A nanobody against a MarR family regulator from Neptunomonas

The target, a MarR family winged helix-turn-helix transcriptional regulator or possibly one domain of it: MNIDECIFFSLNSTARKASKFWKQSVSELGVTGVQGLVLHALLEEDQITSVQLGKRVQLDSATMTGVLDRLEQSDLIRRMADIQDRRAVQITLTAAGKEVTEKLQHRLVEANQNYTRNLNDQELKTLKDLLAKL

The starting nanobody: QVQLVESGGGLVQAGGSLRLSCVVSGSIDDVEEMGWYRQAPGKQRELVAAIDSDDRTTYVDSVKGRFTISKDNAKKTVYLQMNSLKPEDTADYFCNLLEFIVLFYSVWGQGTQVTVSS

Computed backbone of the complex, before any changes:
Amino acid sequence: MNIDECIFFSLNSTARKASKFWKQSVSELGVTGVQGLVLHALLEEDQITSVQLGKRVQLDSATMTGVLDRLEQSDLIRRMADIQDRRAVQITLTAAGKEVTEKLQHRLVEANQNYTRNLNDQELKTLKDLLAKL
Amino acid sequence: QVQLVESGGGLVQAGGSLRLSCVVSGSIDDVEEMGWYRQAPGKQRELVAAIDSDDRTTYVDSVKGRFTISKDNAKKTVYLQMNSLKPEDTADYFCNLLEFIVLFYSVWGQGTQVTVSS
């Protein structure tokens, strides 16, 4: 089996290309790829704890705290104390954060269409179905 | 596989300076953010300074004006210039790098000890 026939190499190579496309798509909005993912997660589920958010984006707690510090310094998120548990910190989008994240969602629609432009509708459906079986 | 090699720690008197260096082995093409964290005995690891691919920087309030993070992409190195050191800066300092390949991966160095004597 040569390397081009190996499914692990093919998946990792394809995922790297997708990640570069994602990073370029979000960088035009003035955020890094990780910042874009965090903002997107908060738009889907606002006011979650730093721990819950870290689990969702698969980052360790120290790294997650650092990413949140950077987003807060940019005025894109706000930390809030949980009324029921004073030691719990919830993360929410600011007005500016919501605006950036909504532009990100619109950009993601365009990015998906552009990234898959070499596939027809049937090929894309088949690809998604096959990926789901893995 | 990316690895981080830290240097520049040591013993220094209060008011002194140190410069930490972190050399990245491997490709930096996928690196999103690099930074310095510290951990004092009995405390959790905390962000000290970070720099992203667009050179945007972040500092914890206690070091603003005293510490400067910078990077040299040609040397694959991130620096932390620490001036006006105080005993409360005593900690293990860790280089951290966040890359995006398939998922986000946090990579840590082994740490370098900084001790500030009064």

The site was largely helical, taking in target residues from N12 to L37 and from V57 to Q73, with loop residues at G30, T32 and Q58 to D60. Numbering runs sequentially along each chain and follows no antibody scheme. All structures and outcomes here were computed, and none was tested at the bench. Each variant was compared with its parent, the best design up to that point.

With Y59L in CDR2 and F104L in CDR3, the complex was predicted to be more stable than the starting one. The original nanobody could not be placed reliably on the target. Now its L104 lay against target V34, L37, V57 and L59, a hydrophobic patch well suited to leucine, and its own L59 made a backbone hydrogen bond to target Q73. Neither change could be credited separately, and both went into the new parent.

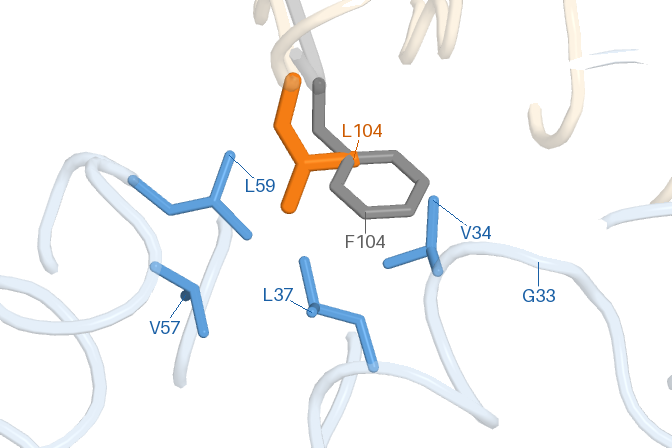
F104L beside target V34, L37, V57 and L59, with the old side chain gray, the new one orange and target residues blue. These views use one predicted model apiece and draw its polar contacts as dashes; only those that persist from model to model count as bonds in the text.

The predicted effect of E32Q in CDR1 and F100Q in CDR3 was a reduction in binding. In the parent, E32 hydrogen-bonded to the backbone of target G33 and V34, while F100 rested against target W22, K23 and G33. The variant had no dependable placement, perhaps because it gave up both a charged acceptor and an aromatic surface.

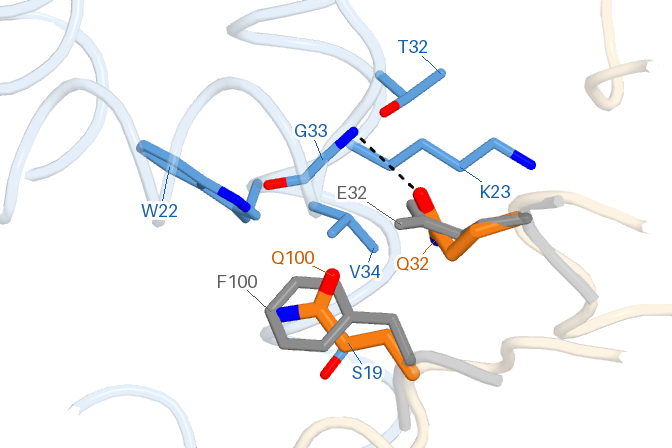
E32Q and F100Q near target W22, K23, G33 and V34.

The variant with T58D in CDR2 and L98R in CDR3 was predicted to bind far less strongly. Binder T58 had hydrogen-bonded to target R70, and L98 had sat against target V34 and T63. Forcing arginine into that snug, partly hydrophobic spot could explain why the pose became uncertain, though the aspartate may have contributed.

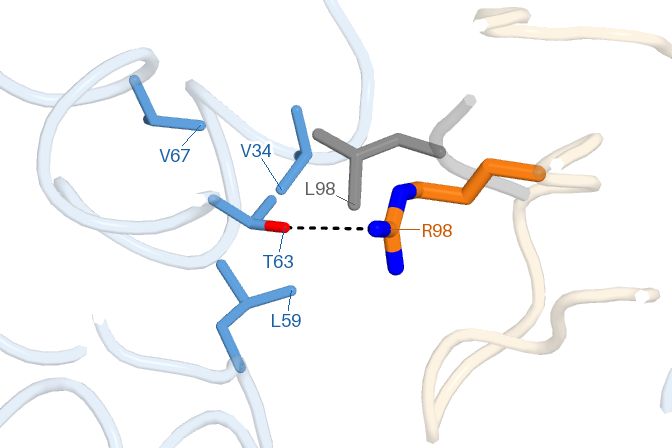
L98R with target V34, L59, T63 and V67.

The complex carrying R56K in CDR2 was modelled as about as tight as the parent's. The arginine had leaned on target G30, whereas the lysine hydrogen-bonded to target S74. One long, positive side chain apparently served as well as the other, and the parent kept R56.

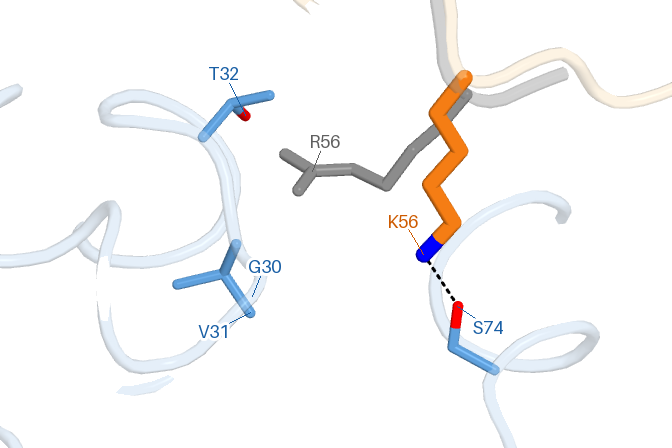
R56K near target G30, T32 and S74.

A50D in CDR2 loosened the binder's predicted hold. The alanine had lain against target R70, and with aspartate no reliable pose emerged. An acid beside an arginine looks attractive, but there may have been room here for little more than a methyl group.

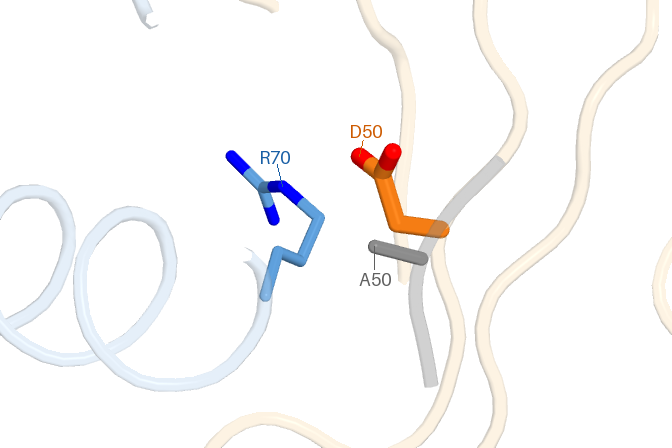
A50D beside target R70.

With R56W, the complex was expected to be less stable. Binder R56 had touched target G30, but the tryptophan variant could not be placed with confidence. Given the lysine result, this edge position seemed to prefer a flexible, charged side chain to a rigid ring.

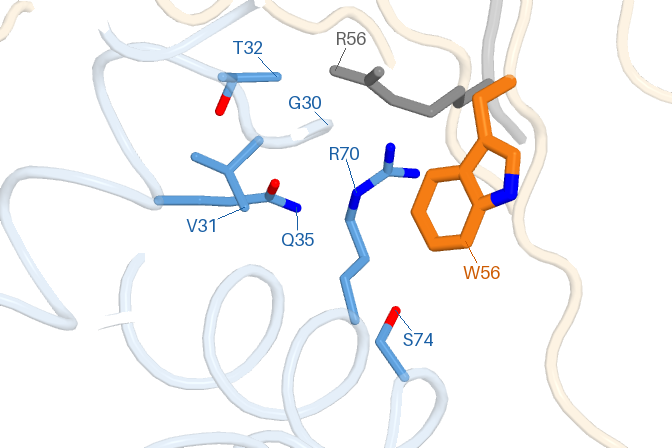
R56W with target G30, T32, R70 and S74.

The computed effect of E33I in CDR1 was a large loss of binding. The binder's glutamate had formed a salt bridge with target R70 and a hydrogen bond to target T32. Isoleucine can make neither, which probably explains why the binder no longer had a clear position.

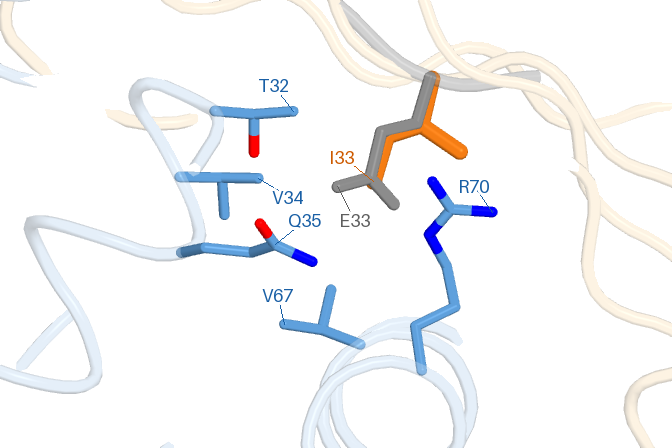
E33I near target T32, V34 and R70.

The variant combining E33Y and A50I was predicted to bind less strongly, and its pose was uncertain. It removed the same salt bridge and put a larger group where the binder's alanine had met target R70. Why it suffered less than E33I alone was not evident from the contacts.

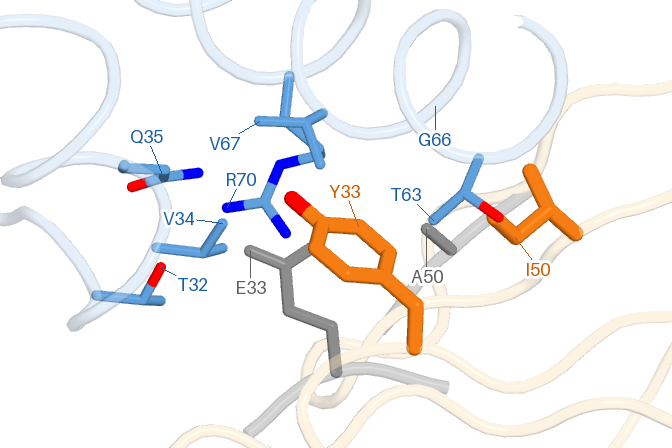
E33Y and A50I with target T32, V34 and R70.

With I51D in CDR2, the modelled complex was about as tight as before. Both side chains only grazed target R70, so the added charge apparently gained little, although binder W108 picked up a contact with target T63. The change was not kept.

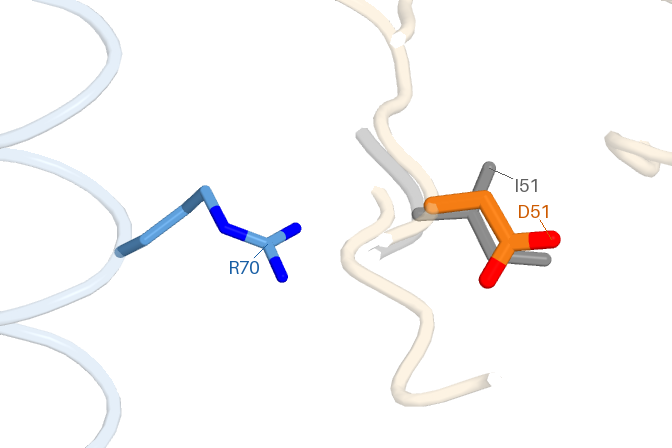
I51D near target R70.

E32D tightened the predicted hold on the target. The aspartate kept the hydrogen bonds to the backbone of target G33 and V34, at the start of a helix, where free amides welcome a carboxylate. It no longer reached target K23, but binder D30 gained a backbone hydrogen bond to that residue, binder E33 met target V34, and binder D54 hydrogen-bonded to target S27. The shorter acid may have let the loops settle closer. This variant became the parent.

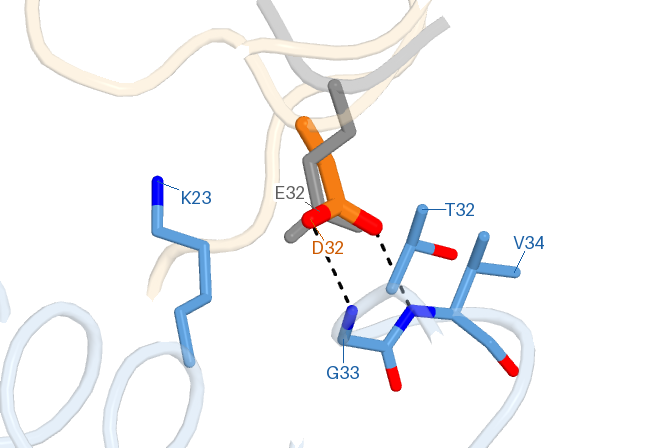
E32D with target K23, T32, G33 and V34.

With T58S and F100Q, the complex was predicted to be less stable. Serine still met target R70 and even hydrogen-bonded to it. Glutamine kept a backbone hydrogen bond to target S19 but lost the ring's contacts with target W22, K23 and L37, and binder E33 slipped off target V34. The missing ring was the likelier cause, though it was not tested alone.

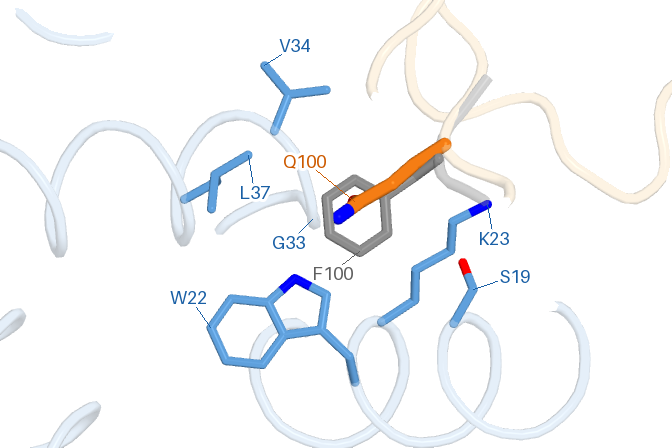
F100Q among target S19, W22, K23, G33 and L37.

The predicted effect of A50T with R56Y was a steep drop in binding. The parent's alanine and arginine had touched target R70 and G30 respectively, and the variant had no trustworthy placement. Crowding at binder position 50 and a ring at 56 both echoed earlier losses.

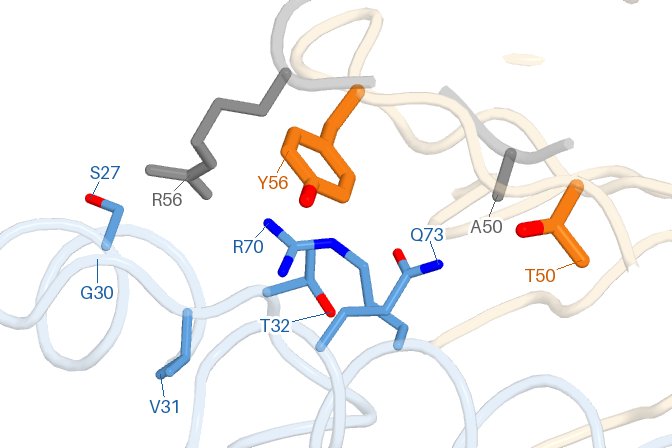
R56Y and A50T near target G30, T32 and R70.

The variant with I101G and V102P in CDR3 was predicted to bind far more strongly. Both old side chains had touched target A15. Now the glycine made a backbone hydrogen bond to target S19, and the proline lay against target A15 and R16. Elsewhere, binder D32 and N96 gained hydrogen bonds to target T32 and T63 respectively, and binder L98 reached target L59. Glycine's freedom and proline's rigidity may together have shaped a better-fitting turn. Both were carried forward.

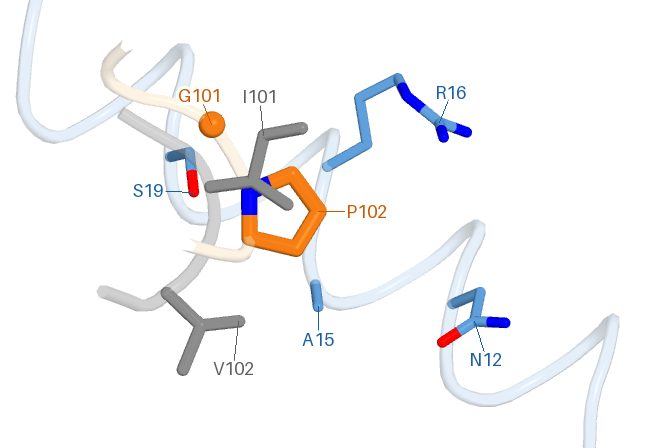
V102P and I101G alongside target A15, R16 and S19.

The complex with D52E and R56K in CDR2 was modelled as much less tight. The glutamate kept the salt bridge to target R70 and added a hydrogen bond to target Q35, but the lysine merely brushed target S74. Hydrogen bonds from binder R56 and T58 to target R70, and from binder D54 to target S27, disappeared. Since R56K had been neutral in an earlier parent, the longer acid was the main suspect, perhaps displacing the loop.

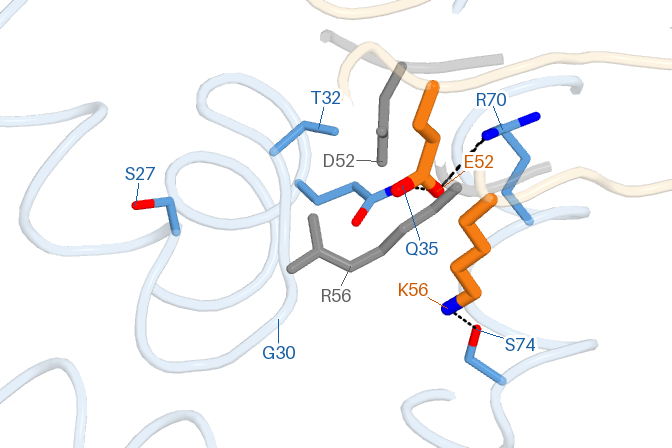
D52E and R56K with target S27, G30, Q35 and R70.

D32E with F100H left the predicted hold far looser. The glutamate kept its bonds to the target backbone but lost the hydrogen bond to target T32, while histidine retained contact with target W22, G33 and L37 but not K23's side chain or V34. Undoing a helpful change and making the ring more polar could both have cost something.

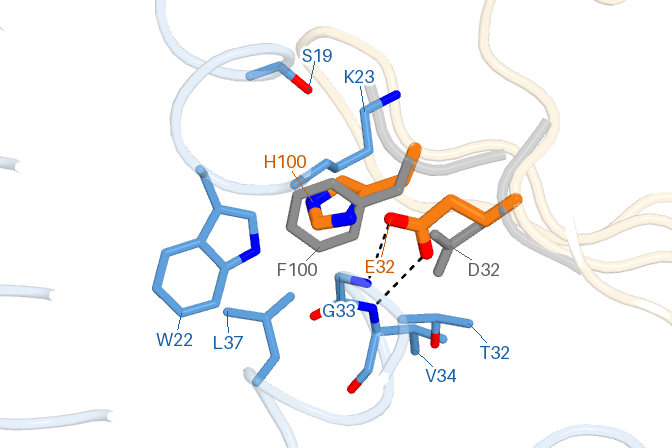
F100H and D32E near target W22, K23, T32, G33 and V34.

With A50V and D52N, the complex was expected to be much less stable. Valine still touched target R70, but the neutral asparagine lost the salt bridge to it. Binder D54 and R56 also lost their hydrogen bonds to target S27 and R70 respectively. The missing charge and the added bulk were both plausible causes.

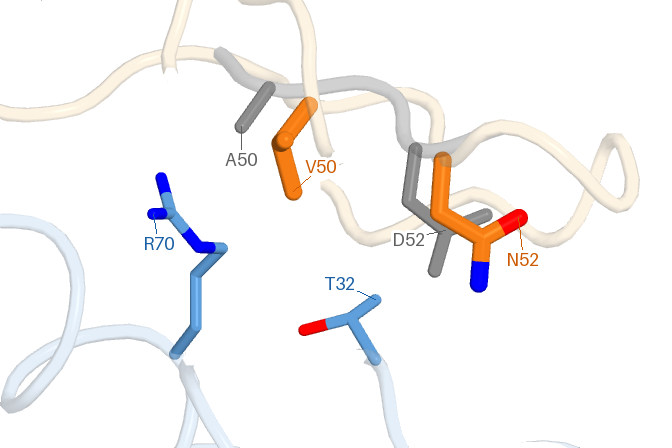
D52N and A50V beside target T32 and R70.

The best design overall carried E32D, Y59L, I101G, V102P and F104L. It was predicted to bind far better than the start, with moderate confidence in its interface.

Its sequence: QVQLVESGGGLVQAGGSLRLSCVVSGSIDDVDEMGWYRQAPGKQRELVAAIDSDDRTTLVDSVKGRFTISKDNAKKTVYLQMNSLKPEDTADYFCNLLEFGPLLYSVWGQGTQVTVSS

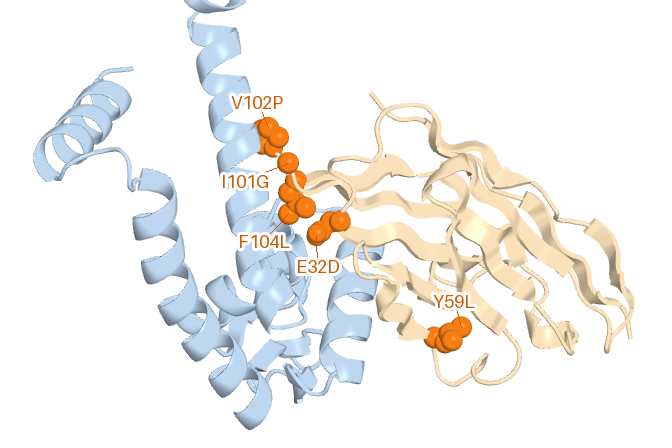
The final complex, with the target pale blue, the binder pale orange and side chains that differ from the start as orange spheres.

The predictions favored a binder that meets target R70 with acids, glutamate at 33 and probably aspartate at 52, with a small alanine at 50 and a hydroxyl at 58 alongside. They preferred aspartate at binder position 32 to cap the helix at target G33 and V34. In CDR3, they favored hydrophobic L98, F100 and L104 over the surface formed by target W22, V34, L37 and L59, and a glycine-proline pair at 101 and 102 against target A15 to S19, although these were only ever changed in pairs. Binder position 51 tolerated an acid, and 56 accepted lysine when changed alone. The things to avoid appeared to be losing the acid at 33, lengthening or neutralizing those at 32 and 52, enlarging residue 50, placing a ring at 56, and putting polar side chains at 98 or 100.